Changing a minibinder against a cyanobacterial DUF4327 protein

The target was a DUF4327 domain-containing protein from Cyanophyceae: MSPTLSTPIVHYAINMIRDEARHLVDTGCIARQQPLYVLCQYIPAREWEVVEQELEDNGYLLRDRVSDLLGREDWSND

The starting design was a 93-residue minibinder: SPEDERRIEAILRHLRAFGLSEQDLREIVEFARGLDPRLRREFLREALEVVEDFRSRFGGDSDEVMRELRRKVIEKIMRELMEKFRREAEEQQ

The two are predicted to dock like this:
Amino acid sequence: MSPTLSTPIVHYAINMIRDEARHLVDTGCIARQQPLYVLCQYIPAREWEVVEQELEDNGYLLRDRVSDLLGREDWSND
Amino acid sequence: SPEDERRIEAILRHLRAFGLSEQDLREIVEFARGLDPRLRREFLREALEVVEDFRSRFGGDSDEVMRELRRKVIEKIMRELMEKFRREAEEQQ
């Protein structure tokens, strides 16, 4: 095994983070009422710093709720 | 109040276990004690909820990388919480 010579550029846009959070909610891993820092359980430690920065750049605090990130989509937003 | 002091002690115990420095802990205690009683009780309630929840999710034994991550995350959360209450205290003045 050799070190990765090139790492795919992973675009951690807020929309990607939102989509992953939605997936985790849909699968029952997290709940909309939980704070955003629960995502740390599902994101590799190396990637978390990038995710945390993107959340901050978009005005989200780690104490904000998952529902705040997902936004009000419609009345079925559980 | 005696309840406030019990909550402070519990919060400090959790934060110390996550590796926060004694200087950071003193800063948190001084911040809490500087709030008016109503805001202090609310701050301590929220802080205790957070540290207990964080411990339940991240409190197991782990390697150094995970311990460092946990410390950085809980430090950031505590700073966020203190800033929230600092702003609320300023609004009451």

The site on the target combined a helical surface around Tyr37, Cys40 and Trp48, an acidic stretch of Glu49, Glu52 and Glu56, and a loop carrying Leu61, Leu62 and Arg63. The binder faced it with its third and fourth helices. Each variant introduced one or more swaps into the running best, initially the starting design. Every structure, and every judgment of stronger, weaker or unchanged binding, came from computation rather than measurement.

The first variant carried Lys76Thr in the binder's fourth helix, and its predicted effect was negative. Lysine had formed salt bridges with the target's Glu52 and Glu56. Threonine still touched the target's Leu62 and hydrogen-bonded to Glu52, but a short, neutral side chain probably served this acidic patch less well.

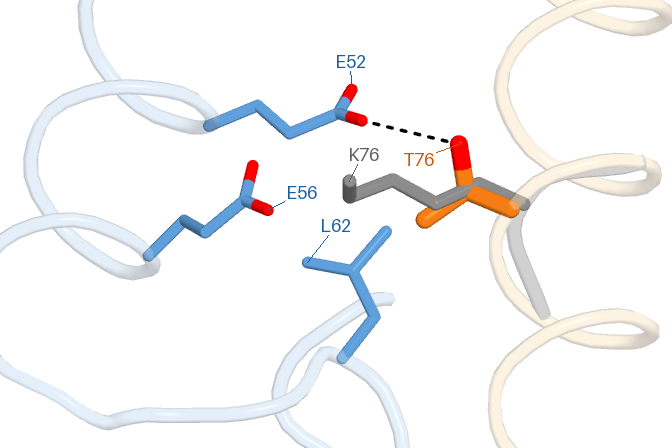
Lys76Thr is shown with the old side chain in gray, the new one in orange, and the target's Glu52, Glu56 and Leu62 in blue. Here and below, any dashes link polar atoms that lie close in one sampled model; the discussion ignores those that don't recur across predictions.

Glu46Ala and Val50His in the third helix, together with Ile77Tyr in the fourth, had a strongly negative predicted effect. No reliable bound structure emerged. The binder's Ile77 had nestled against the target's Tyr37, Leu62 and Arg63, where tyrosine may have been too bulky, though the other swaps could also have contributed.

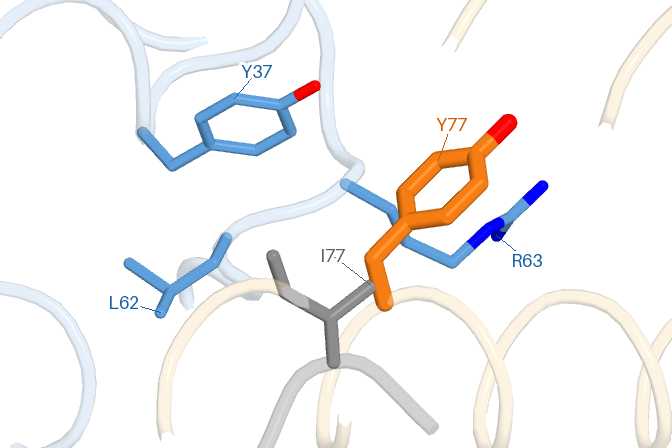
Ile77Tyr is shown with the target's Tyr37, Leu62 and Arg63.

For Phe58Leu, Ile77Tyr and Glu80Ile, the prediction was strongly negative, and the binder's placement was uncertain. Its Phe58 had rested on the target's Cys40 and Gln41, while its Glu80 had hydrogen-bonded to the target's backbone at Leu62 and Arg63. An isoleucine side chain cannot make such bonds, which was one of several possible causes.

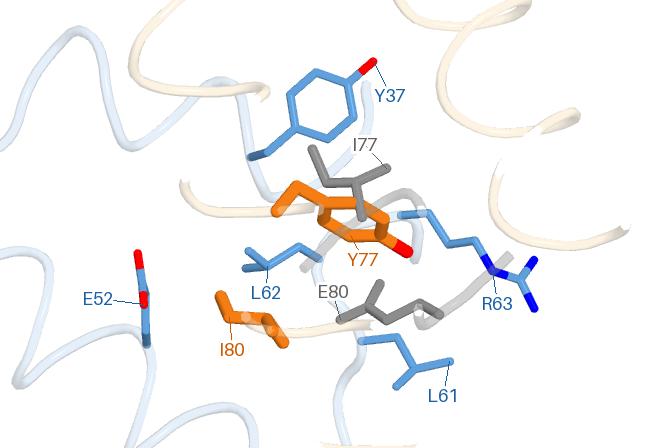
Ile77Tyr and Glu80Ile appear with the target's Tyr37, Glu52, Leu61, Leu62 and Arg63.

Glu80Tyr alone had a large negative predicted effect, leaving no dependable model of the complex. A rigid aromatic ring probably could not reproduce the way glutamate lay along the target's Leu61 and Leu62 while accepting hydrogen bonds from the loop's backbone.

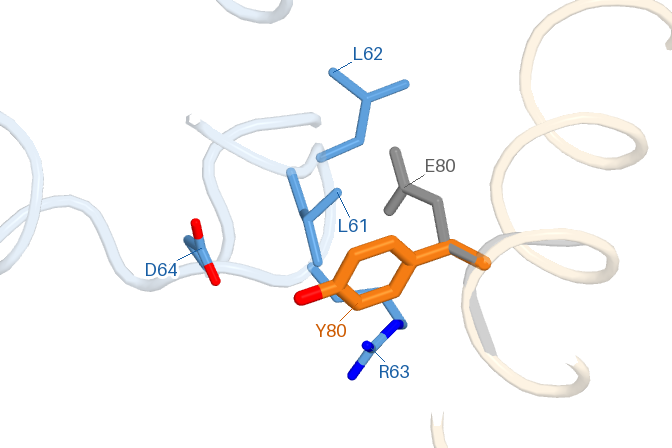
Glu80Tyr is overlaid on the earlier design's pose, beside the target's Leu61, Leu62, Arg63 and Asp64.

With Arg57Trp in the third helix, the predicted effect was negative. Arginine had lain against the target's Val38 and Gln41, whereas tryptophan met Gln34, Pro35 and Val38. The binder's Asp53 also lost its hydrogen bond to the target's Tyr37, so the new packing apparently did not repay what was given up.

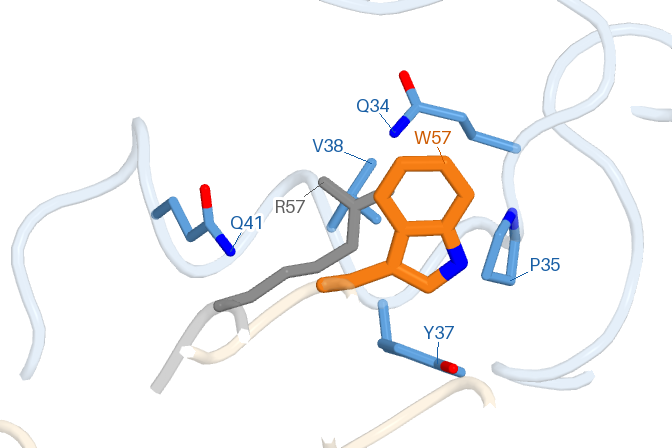
Arg57Trp is shown with the target's Gln34, Pro35, Tyr37, Val38 and Gln41.

With Lys84Glu in the fourth helix, the predicted effect was positive. Lysine had placed a positive charge near the target's Arg63, and glutamate formed a salt bridge there instead. Turning repulsion into attraction was the likely reason for the gain, and this variant became the running best.

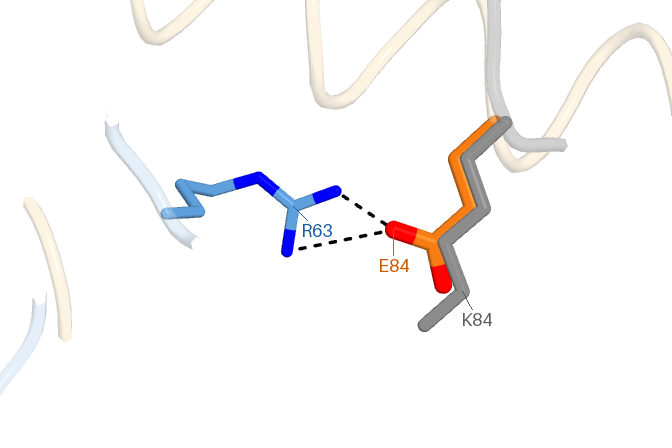
Lys84Glu appears beside the target's Arg63.

Combining Lys72Arg, Lys76Thr and Ile77Leu gave a strongly negative prediction, with no trustworthy binding arrangement. Arginine preserved the charge that had paired with the target's Glu49, but threonine removed the charge facing Glu52 and Glu56, and leucine reshaped a side chain beside Tyr37. Their contributions could not be separated.

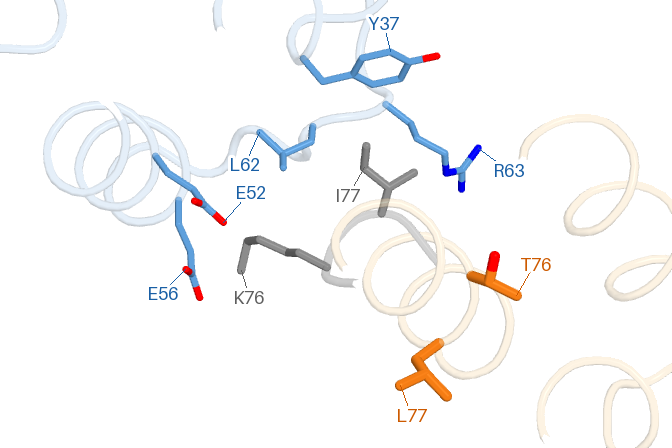
Ile77Leu and Lys76Thr are overlaid on the earlier pose, with the target's Tyr37, Glu52, Glu56, Leu62 and Arg63.

Arg70His, Lys72Arg and Glu80Gln, all in the fourth helix, had a positive predicted effect. His70 only grazed the target's Cys40, where arginine had made no lasting contact. Arg72 kept the salt bridge to the target's Glu49 and added packing against it. Gln80 stopped packing on the target's Leu62 but retained the backbone hydrogen bond, which needs no charge. Elsewhere, the binder's Val50 settled against the target's Tyr37 and Arg63, and the binder's Glu84 against Leu61. No single swap could be credited, and all three joined Lys84Glu in the running best.

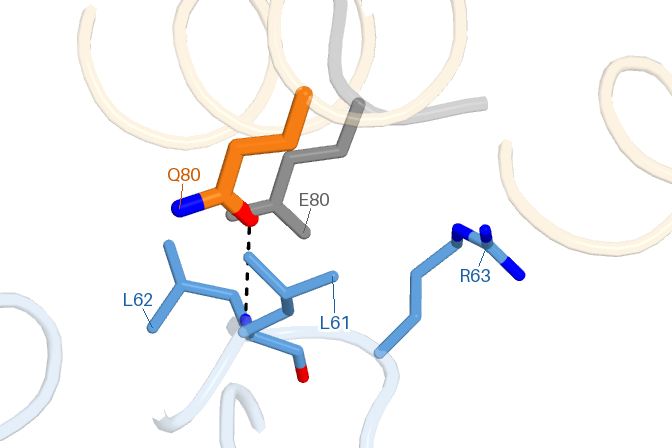
Glu80Gln is shown with the target's Leu61, Leu62 and Arg63.

Phe54Tyr, Phe58Tyr and Val73Tyr came next, and their predicted effect was strongly negative. Position 54 stayed on the target's Tyr37, but position 58 left it. Tyr73 kept valine's contact with the target's Trp48, adding a hydrogen bond to it and packing on Cys40. The binder's Val50, Leu69 and Arg72 all lost some packing, suggesting that the added bulk disturbed the wider fit.

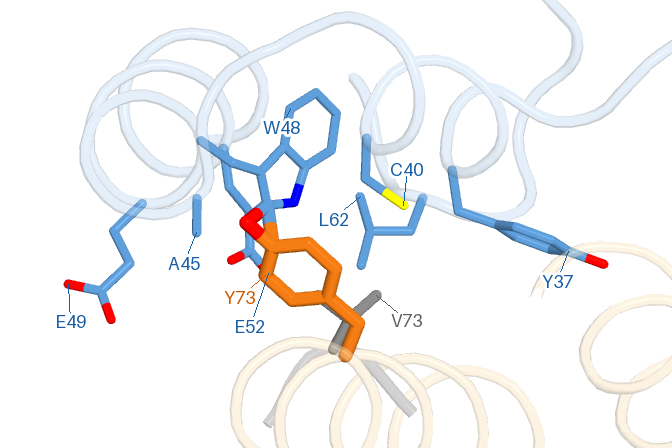
Val73Tyr appears among the target's Tyr37, Cys40, Ala45, Trp48, Glu49, Glu52 and Leu62.

Leu81Tyr, in the fourth helix, produced a large negative effect in the prediction. Like leucine, tyrosine lay against the target's Arg63. However, that arginine lost its packing with the binder's Val50 and Ile77, and the salt bridge it had by then formed with the binder's Glu46. The ring seemed to disrupt the whole cluster.

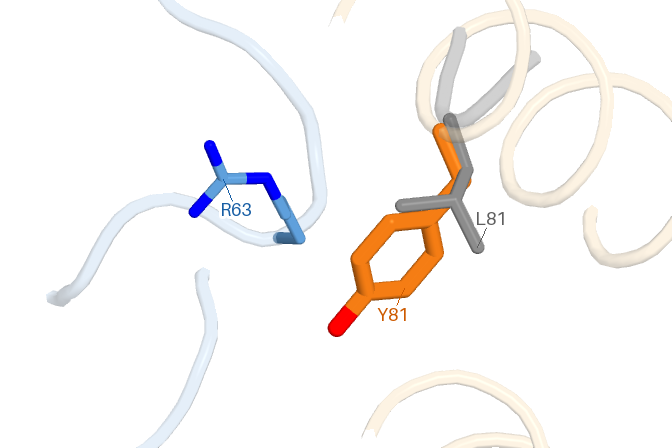
Leu81Tyr is shown beside the target's Arg63.

For Glu46Tyr, Phe58Met and Glu84His together, the computed effect was strongly negative. Methionine kept phenylalanine's partners, but Tyr46 and His84 both gave up salbridges to the target's Arg63. That loss plausibly mattered, as may reduced packing by the binder's Val50 and Ile77. New contacts from its Arg57 and Val73 apparently did not compensate.

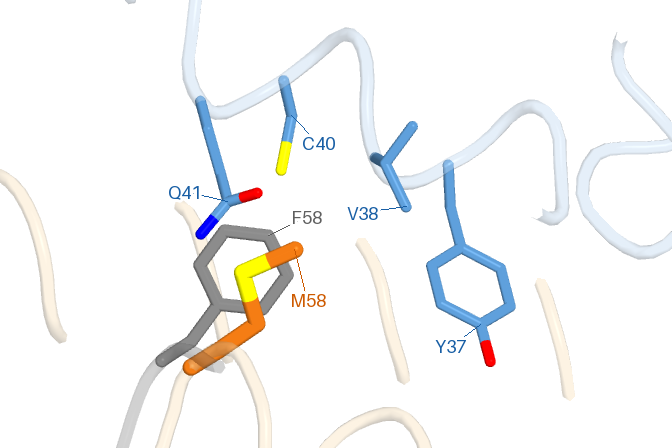
Phe58Met appears with the target's Tyr37, Val38, Cys40 and Gln41.

Lys76Thr was then tried alone on the updated running best, and this time its predicted effect was strongly negative. The complex could not be modelled with confidence. Losing lysine's salt bridge to the target's Glu56 and its packing on Glu52 probably hurt, but the contacts did not explain why the cost had grown.

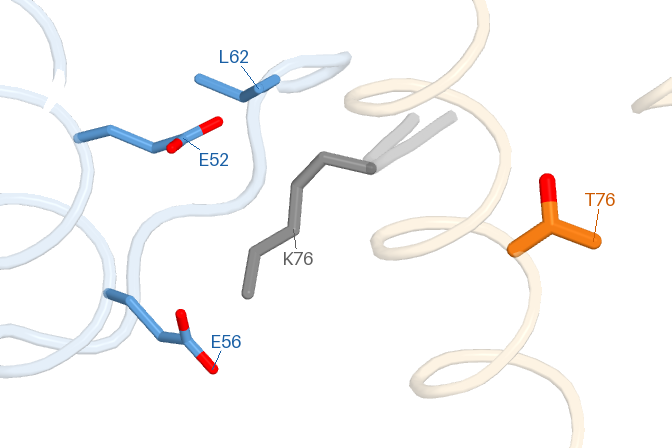
Lys76Thr is overlaid on the earlier pose, with the target's Glu52, Glu56 and Leu62.

A variant with Val51Ser, Lys76Thr and Ile77Leu drew a strongly negative prediction and found no settled position on the target. The binder's Val51 had made no consistent contact across the interface. Since Lys76Thr alone had already been so costly, little could be learned about its companions.

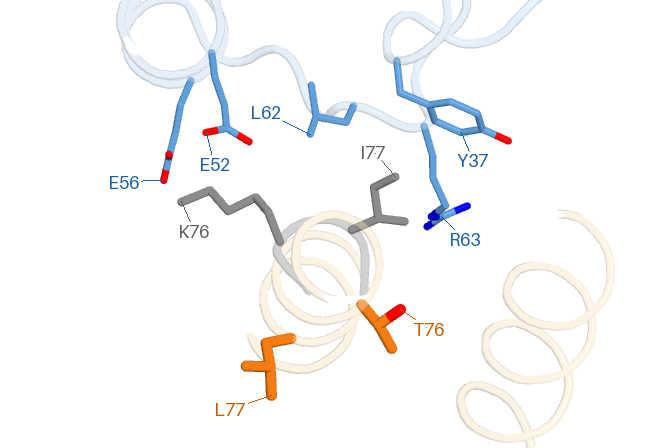
Ile77Leu and Lys76Thr are superposed on the earlier pose, near the target's Tyr37, Glu52, Glu56, Leu62 and Arg63.

The predicted effect of Leu81Glu was strongly negative, with no convincing bound structure. Another acid near the target's Arg63 might have seemed attractive, but leucine had supplied nonpolar packing against that residue. Glutamate probably sacrificed this fit, and may have crowded the negative charges of the binder's Glu46 and Glu84.

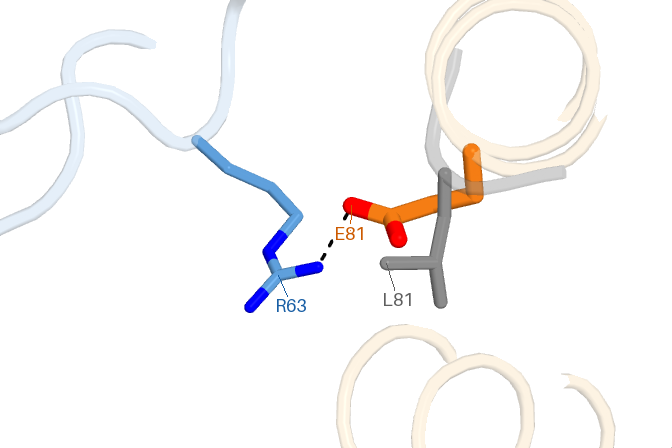
Leu81Glu appears beside the target's Arg63.

Phe58Tyr, Lys76Thr and Leu81Tyr together had a large negative predicted effect, and the binding geometry was unresolved. The latter two swaps, facing the target's acidic stretch and Arg63, had each been harmful alone, so the role of Phe58Tyr remained unclear.

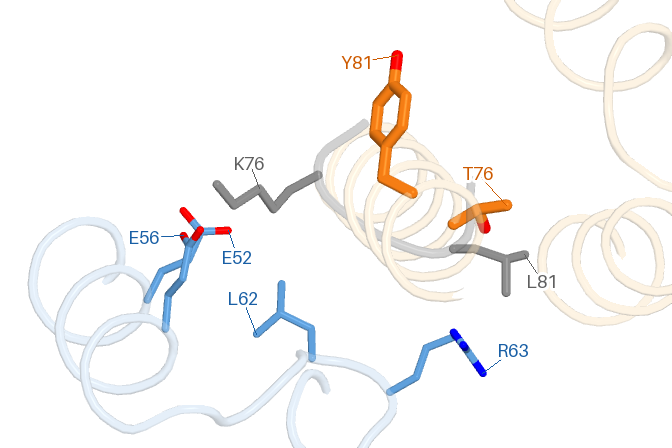
Leu81Tyr and Lys76Thr are overlaid on the earlier pose, with the target's Glu52, Glu56, Leu62 and Arg63.

Arg72Met had a roughly neutral predicted effect. Methionine lost the salt bridge to the target's Glu49 but still leaned against it, suggesting that a long side chain could serve here without a charge. The running best kept arginine.

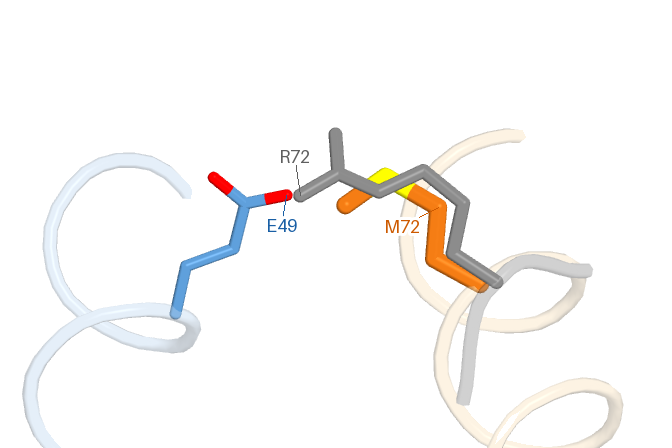
Arg72Met is shown beside the target's Glu49.

The best design overall carried Arg70His, Lys72Arg, Glu80Gln and Lys84Glu. Their combined predicted effect relative to the start was strongly positive, and the interface was modelled with confidence.

Its sequence was: SPEDERRIEAILRHLRAFGLSEQDLREIVEFARGLDPRLRREFLREALEVVEDFRSRFGGDSDEVMRELHRRVIEKIMRQLMEEFRREAEEQQ

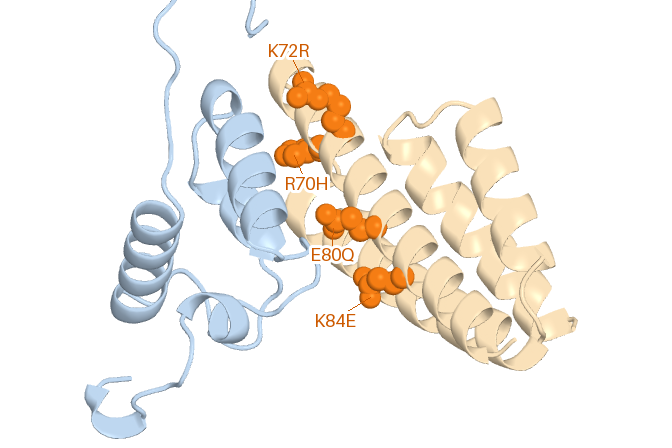
The whole final complex is shown with the target in pale blue, the binder in pale orange, and side chains that differ from the start as orange spheres.

The predictions favored a binder that surrounded the target's Arg63 with acids at positions 46 and 84 and aliphatic side chains at 50, 77 and 81. They also favored the long, positive Lys76 facing the target's Glu52 and Glu56, and glutamine or glutamate at 80 to hydrogen-bond to the loop's backbone. On the helical surface, the binder's Asp53, Phe54 and Phe58 met the target's Tyr37, its Arg57 met Val38, and its Leu69 and Val73 met Trp48. Position 72 accepted either arginine or methionine.

The clearest things to avoid in the binder were threonine at 76, tyrosine at 80, tyrosine or glutamate at 81, tryptophan at 57 and lysine at 84. Every variant that introduced tyrosine or tryptophan fared worse, though often alongside other swaps, so the predictions favored matching charges and preserving close packing over adding bulk.